We started from a 78-residue helical minibinder set against a SET domain-containing protein from Bacteroidota.

Target sequence: MPLAEPQPLTPKPQSMLHPSTELRFVNDLIGHGVFATDLIPKGTITWVRDAMDRELTPDQMDALPAMVREALLTYSYRNHKGHYIFCWDYTRFINHSFRANCMPTPYGFEIAVRHIQPGDQLTNDYGTLNIIEPFEPFDEGTDRKVVYPDDLATYHPEWDVLIDEAIALVNGVKQPLQSVFSTNDWAQVQRLGAGHERVRSLRECWCVIS

Starting binder: EKVTNDDFLEALELLGPPIIREFAEFAKEKGYLDPDDDDFDVDDPDDVRRVIKKMTQEDMKEFMKKVTSYRYKPKRGQ

Modelled complex:
Amino acid sequence: MPLAEPQPLTPKPQSMLHPSTELRFVNDLIGHGVFATDLIPKGTITWVRDAMDRELTPDQMDALPAMVREALLTYSYRNHKGHYIFCWDYTRFINHSFRANCMPTPYGFEIAVRHIQPGDQLTNDYGTLNIIEPFEPFDEGTDRKVVYPDDLATYHPEWDVLIDEAIALVNGVKQPLQSVFSTNDWAQVQRLGAGHERVRSLRECWCVIS
Amino acid sequence: EKVTNDDFLEALELLGPPIIREFAEFAKEKGYLDPDDDDFDVDDPDDVRRVIKKMTQEDMKEFMKKVTSYRYKPKRGQ
């Protein structure tokens, strides 16, 4: 084992994270971060969720040995059902910013909402992750100082505008991650970008249950 | 709270090669792994397990606290 390597009918994904990214160790306070190695224009899909990502219910998480549970709790996010999603690729090392350059969507992908220059870190707003306890990142000089569990309920109108603007560009920029979408899912992305289908609100991703 | 070697290994394997590379550096600093050891393979669980077998409970817990306490690693599911 393995058998003679057959030609796969569908190429295996190389990464679900944009290929113009790399992982770097930042420092002992932050750990790792994900950095752009080339320009990533606004409207570029930066990450796609796939079947290799683990989804655990709260009961499944609670049944794990304590050390394993601690690791998964630290490196996962929660979907709208309150299930923990543990990403197998390096997206789990993307750090927080209140001026985030990437935003999730209700469609199982993330999109660049600003141009990301070579050498810039890819960042998410952790208010989109359905955290359970308030989280205080480093001060960025922004009005927001703390990420709260209900930030999706508070900020989705503002975030929806950013996402709408980015999705409007999706058909006009190079999309290296197109190949990881099914035909049907990609057709939906194209309709969203063409304005032929309304973009759903990020509020749909909010986990009401604490 | 006794940590089993199997639970520690499982946590490292879930967190993957970037964290296992940090583990190797931690092990070198603590004296569990020769700084010049070119044969340690982050993808080989037997290499990782051999280091774990030498470690104290205190050092296993210290490492896991380090990698779960970075500034942007809030407990997302507590």

The binder's first helix lay along the target's Pro65 to Tyr75 stretch, while its second met target His32 and Phe93. Its fourth helix led into a tail, where Tyr70 to Pro74 ran past target Ile30, Tyr126 and Phe138. All structures and binding outcomes here were computed, and none has been measured.

## Trial 1: The end of the tail

The first swaps were K75R, R76Q and Q78N. Binder Lys75 had no steady contact, while Arg76 and Gln78 only brushed the target. The combination was predicted to be beneficial and became the running best.

Arg75 formed a salt bridge with target Glu70. Gln76 packed on target Ile131 and hydrogen-bonded through its backbone to Leu73 and Tyr84, and Asn78's backbone bonded to target Arg69. Together they probably secured a loose tail.

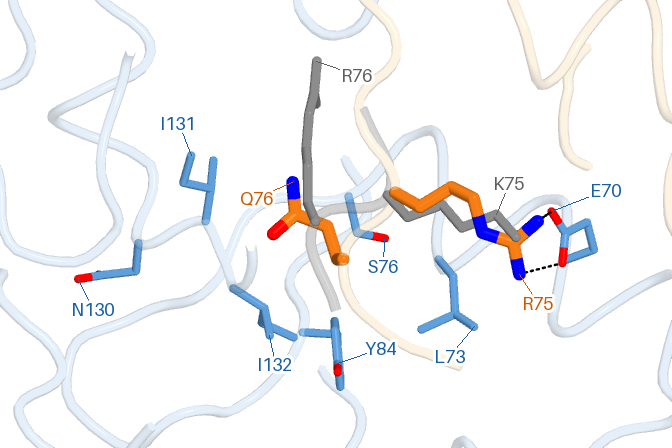
R76Q and K75R near target Glu70, Leu73, Tyr84 and Ile131, with old side chains gray, new ones orange and target residues blue. These views use one predicted model apiece and draw its polar contacts as dashes; only those that persist from model to model count as bonds in the text.

## Trial 2: First helix and tail

Next came F8L, R71E and Q76F. Binder Phe8 rested on target Met67, Arg71 touched Leu29 and Phe138, and Gln76 held the contacts just described. Predicted affinity decreased.

Leu8 and Glu71 kept their predecessors' partners, but Phe76 moved to target Glu140 and lost its backbone bonds. That loss is a plausible cause, though untested alone.

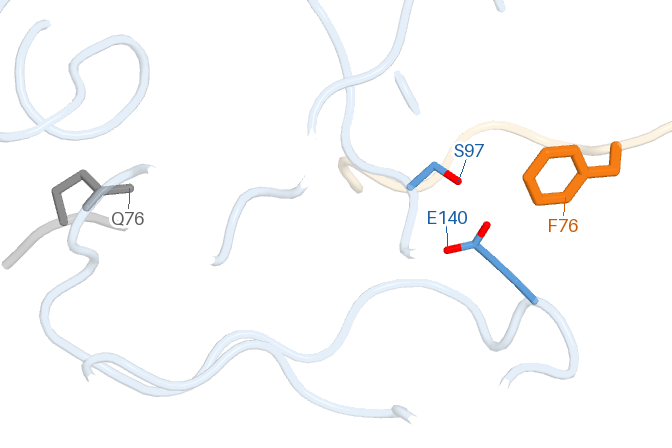
Q76F near target Ser97 and Glu140, with the old binder overlaid on the new pose.

## Trial 3: Positions 14 and 73

L14Y and K73G replaced a leucine touching target Leu72 and a lysine lying against target Thr74 and Tyr75. The calculation disfavored the pair.

Tyr14 reached further, bonding to target Arg54 and meeting Phe86 and Trp88. Gly73 lost the lysine's packing, and binder Tyr72 let go of target Tyr126. Flexible glycine may have slackened the tail.

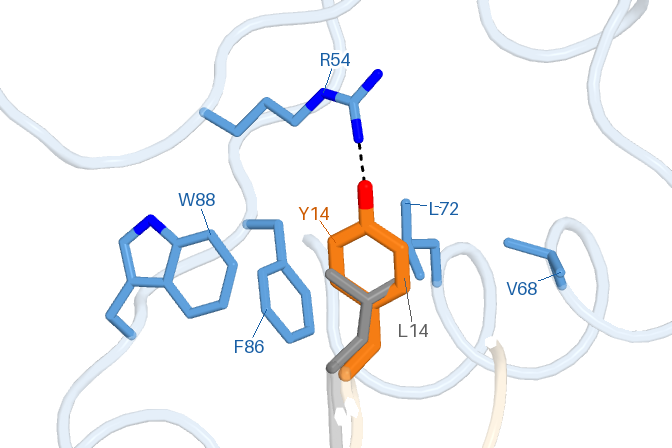
L14Y among target Arg54, Val68, Leu72, Phe86 and Trp88.

## Trial 4: Three helices

This trial combined L14W, P18W and M60L. Binder Leu14 touched target Leu72, Pro18 nestled among Leu23, His32, Tyr90 and Phe93, and Met60 grazed Met67. The set was predicted to be strongly deleterious.

Trp14 gained neighbors, Leu60 had no steady contact, and Trp18 exchanged target His32 for Asp89. Tryptophan may be too bulky for the proline's niche, but the swaps were not separated.

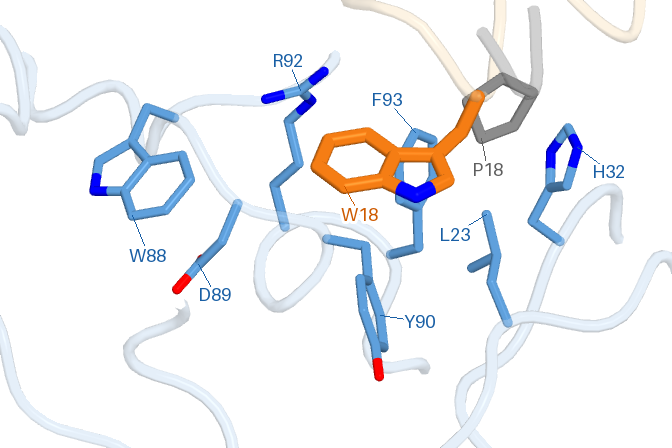
P18W beside target Leu23, His32, Asp89, Tyr90 and Phe93.

## Trial 5: Position 70

Y70R changed a tyrosine that lay over target Asp28, Ile30 and Gly31. This single swap lowered predicted affinity.

Arg70 bonded to the backbone of target Asp28, but binder Arg71 lost its backbone bond to target Leu29, and Tyr72 lost packing on Tyr126 and Phe135. The flat ring probably helps position the residues that follow it.

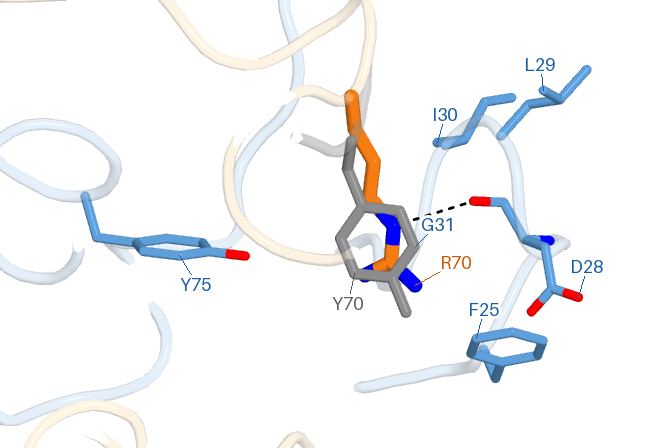
Y70R near target Asp28, Leu29, Ile30 and Gly31.

## Trial 6: Position 14

Here L14Y was made alone, again replacing the leucine on target Leu72. It was predicted to be neutral, and the running best stood.

Tyr14 bonded to target Arg54 and added packing on Val68, Phe86 and Trp88, so extra contacts brought no clear computed gain. This also points to K73G as the likely liability in trial 3.

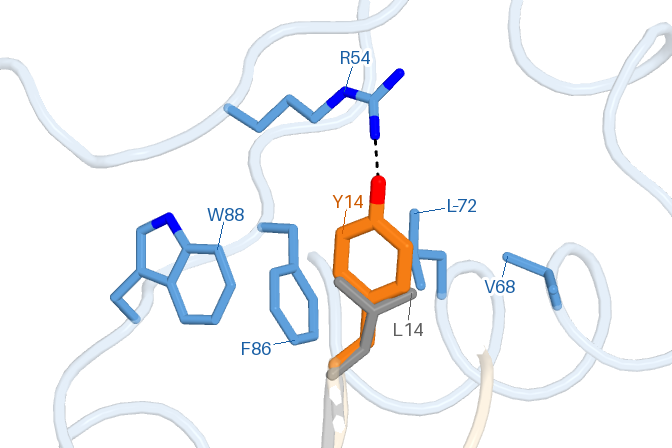
L14Y against target Arg54, Val68, Leu72, Phe86 and Trp88.

## Trial 7: Positions 74 and 76

P74F and Q76R altered a proline resting on target Tyr126 and Phe135, and the glutamine bonded to target Leu73 and Tyr84. These swaps were disfavored by the calculation.

The pose shifted, leaving Phe74 just grazing target Phe138 and Arg76 without a steady partner. Losing either the proline's rigidity or the glutamine's anchoring could have unseated the tail.

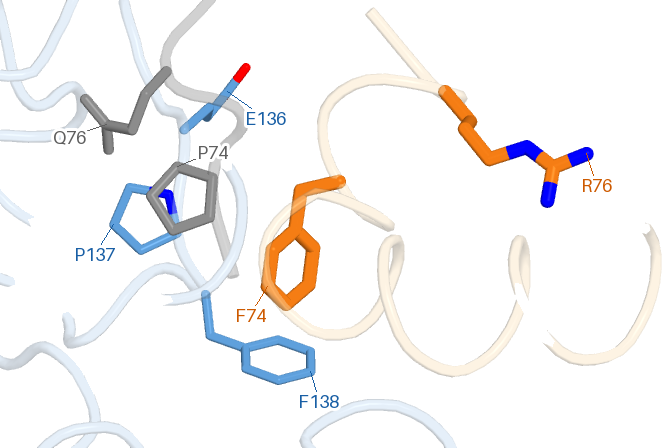
Q76R and P74F near target Glu136, Pro137 and Phe138, with the old binder overlaid on the new pose.

## Trial 8: Positions 1 and 73

With E1P and K73Q, the residues replaced were a glutamate skimming target Ala66 and the lysine on target Thr74 and Tyr75. Predicted affinity fell.

Pro1 made no steady contact, and Gln73 kept the lysine's partners. Further along, however, binder Pro74 lost target Phe135 and Gln76 lost its bond to Tyr84, suggesting a subtly displaced tail.

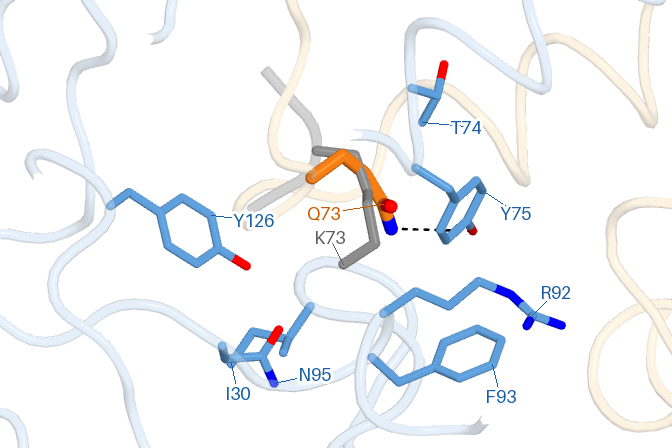
K73Q near target Thr74, Tyr75, Arg92 and Tyr126.

## Trial 9: Positions 14 and 29

L14Y was now paired with E29K. Binder Leu14 touched target Leu72, whereas Glu29 had no steady contact. Predicted affinity increased, and both swaps entered the running best.

Tyr14 again bonded to target Arg54, while Lys29 stayed clear of the target. Since L14Y alone was neutral, E29K apparently mattered, at least in combination. The contacts do not explain why, though longer-range electrostatics is one possibility.

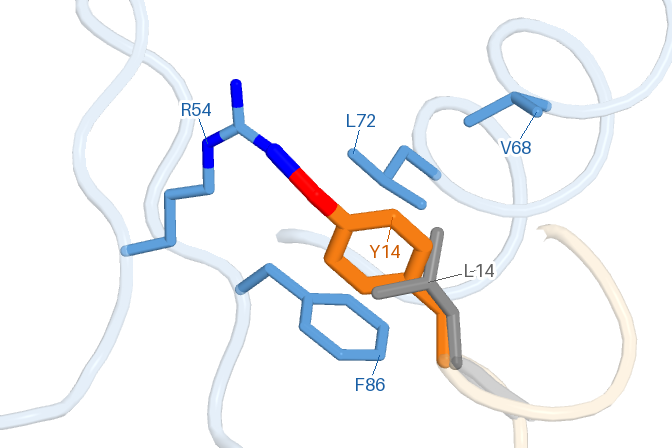
L14Y with target Arg54, Val68, Leu72 and Phe86.

## Trial 10: Position 19

I19L changed a second-helix isoleucine that leaned on target Phe93. The calculation favored it, and it was carried forward.

Leu19 kept Phe93 and also reached target Tyr75, while binder Met64 picked up target Ala71. Leucine branches further from the backbone than isoleucine, which probably fitted it better against the two rings.

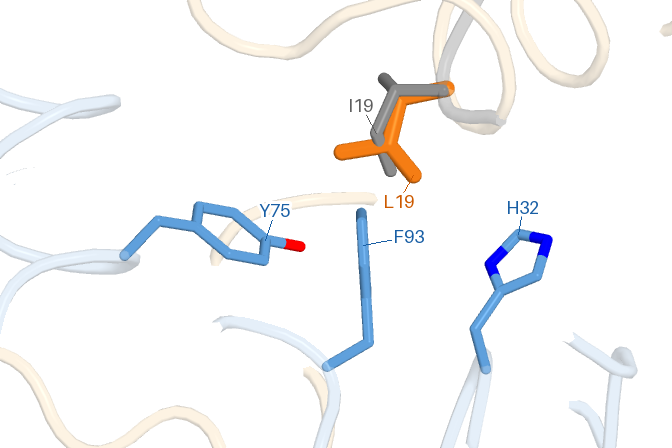
I19L beside target His32, Tyr75 and Phe93.

## Trial 11: Positions 10 and 67

The swaps were E10D and V67M. Binder Glu10 packed against target Val68, and Val67's backbone bonded to target Tyr75. Predicted affinity dropped sharply.

Met67 preserved that bond, but the shorter Asp10 lost contact, and the binder's second helix lost packing on target His32 and Phe25. Either swap might have disturbed how the helices sat.

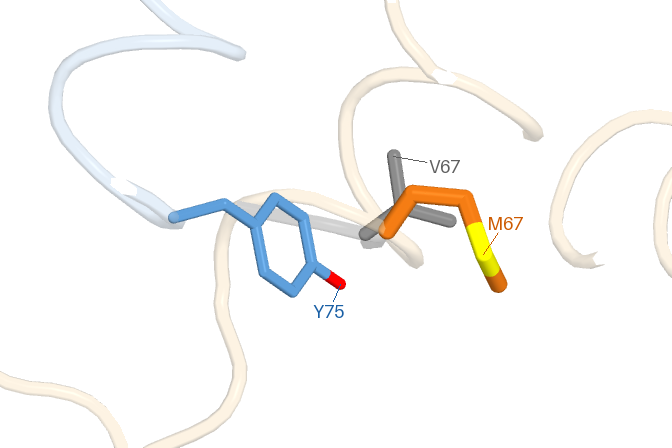
V67M next to target Tyr75.

## Trial 12: The fourth helix

M64Y and T68R replaced a methionine on target Met67 and Ala71 and a threonine on target Thr74. Together they were strongly disfavored by the calculation.

Tyr64 bonded to the target's backbone and Arg68 formed a salt bridge with target Glu70, yet binder Val67 lost its bond to target Tyr75. The larger side chains may have pushed this helix out of place.

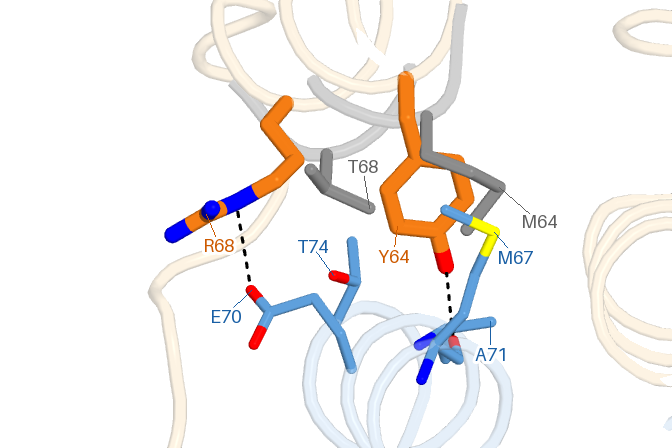
M64Y and T68R facing target Met67, Glu70, Ala71 and Thr74.

## Trial 13: Position 7

D7W exchanged an aspartate lying against target Pro65. The swap was predicted to be highly deleterious.

Trp7 still touched only Pro65, and the modest changes elsewhere do not explain so large an effect. Perhaps a big hydrophobic ring found too little to bury against.

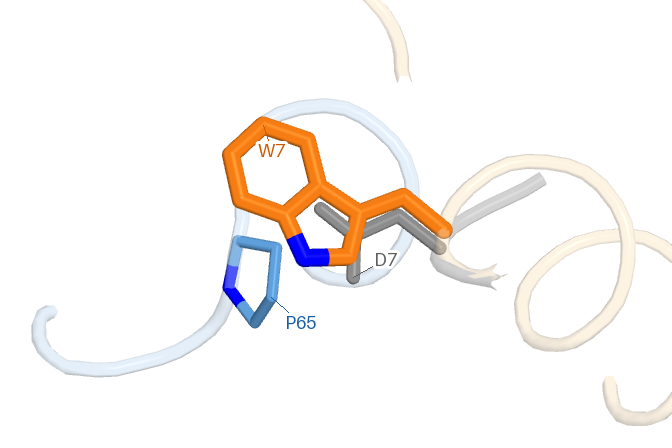
D7W beside target Pro65.

## Trial 14: Positions 48, 68 and 73

Then came V48W, T68H and K73S. Binder Val48 had no steady target contact, Thr68 touched target Thr74, and Lys73 lay on Thr74 and Tyr75. There was a large decrease in predicted affinity.

Trp48 remained off the interface, His68 bonded to target Thr74, and Ser73 bonded to the backbone of target Arg92. The lysine's packing disappeared, as did binder Glu22's bond to target His32, and those losses may have outweighed the new bonds.

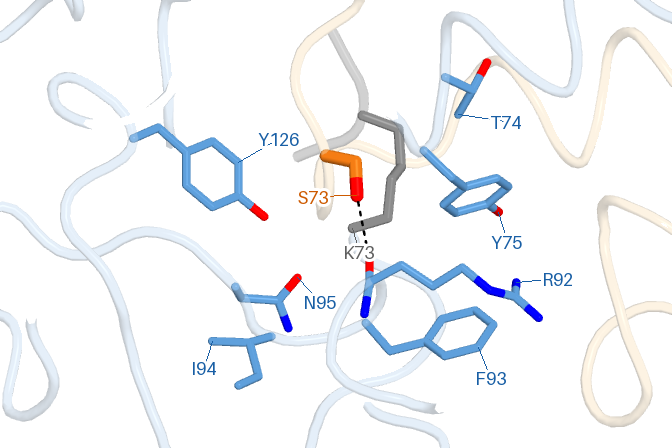
K73S near target Thr74, Tyr75, Arg92 and Phe93.

## Trial 15: Positions 45 and 71

P45D and R71L changed a proline on target Leu9 and an arginine that touched target Phe138 and bonded to the backbones of Leu29 and Glu136. The pair was predicted to be deleterious.

Asp45 only skimmed Leu9. Leu71 kept Leu29 and Phe138, but its nonpolar side chain could not bond to Glu136. Either loss could have contributed.

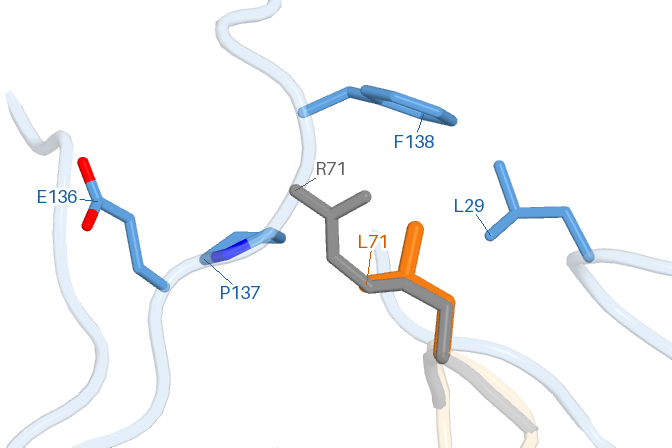
R71L among target Leu29, Glu136, Pro137 and Phe138.

## Trial 16: Positions 11 and 19

A11L and L19Y replaced an alanine against target Met67 and Val68 and the leucine against target Tyr75 and Phe93. The calculation heavily disfavored them.

No reliable binding pose emerged, so new contacts could not be read. Both swaps added bulk at the interface, and crowding at either site is plausible.

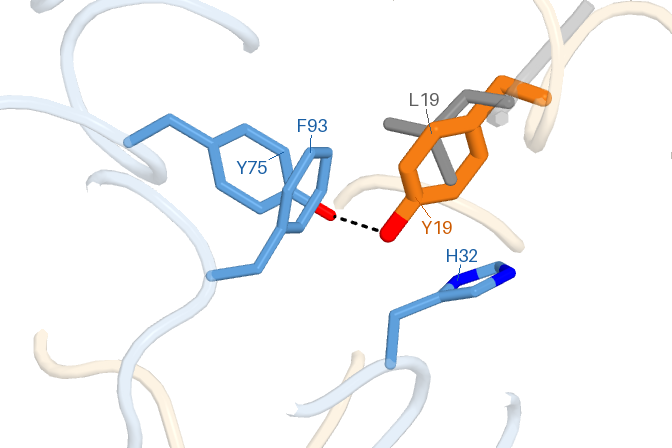
L19Y near target His32, Tyr75 and Phe93.

## What the target wants

The best design overall came from trial 10 and carried L14Y, I19L, E29K, K75R, R76Q and Q78N. Its predicted affinity was far above the start's, with a confidently modelled interface.

Final binder: EKVTNDDFLEALEYLGPPLIREFAEFAKKKGYLDPDDDDFDVDDPDDVRRVIKKMTQEDMKEFMKKVTSYRYKPRQGN

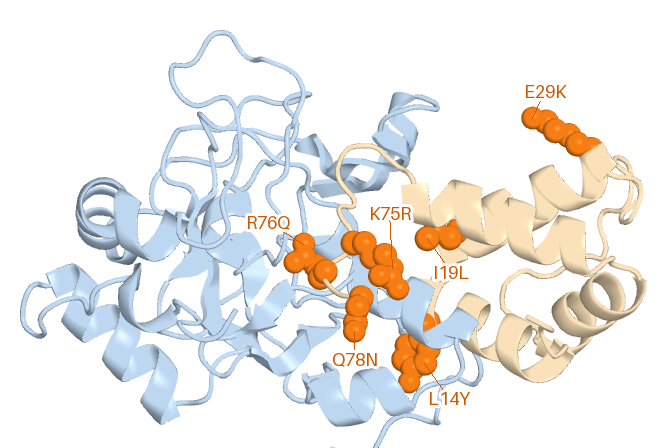
The final complex, with the target pale blue, the binder pale orange and changed side chains as orange spheres.

On the binder's helices, the predictions favor close-fitting side chains: small Ala11 against target Met67 and Val68, compact Pro18 by His32, and Leu19 against Tyr75 and Phe93. Binder position 14 has room for tyrosine, which was favored together with Lys29.

In the tail, they favor aromatic Tyr70 over target Ile30, with Arg71, Tyr72, Lys73 and Pro74 retained. Beyond these, they favor Arg75 pairing with target Glu70, Gln76 lying close enough for backbone bonds, and Asn78, though these were only gained as a set.

The predictions argue against tryptophan at binder position 7 and arginine at 70. Less certainly, because the swaps came in groups, they discourage shortening Lys73 or adding bulk at 11, 18, 19, 64 and 68, even when the new side chain offers another hydrogen bond or salt bridge.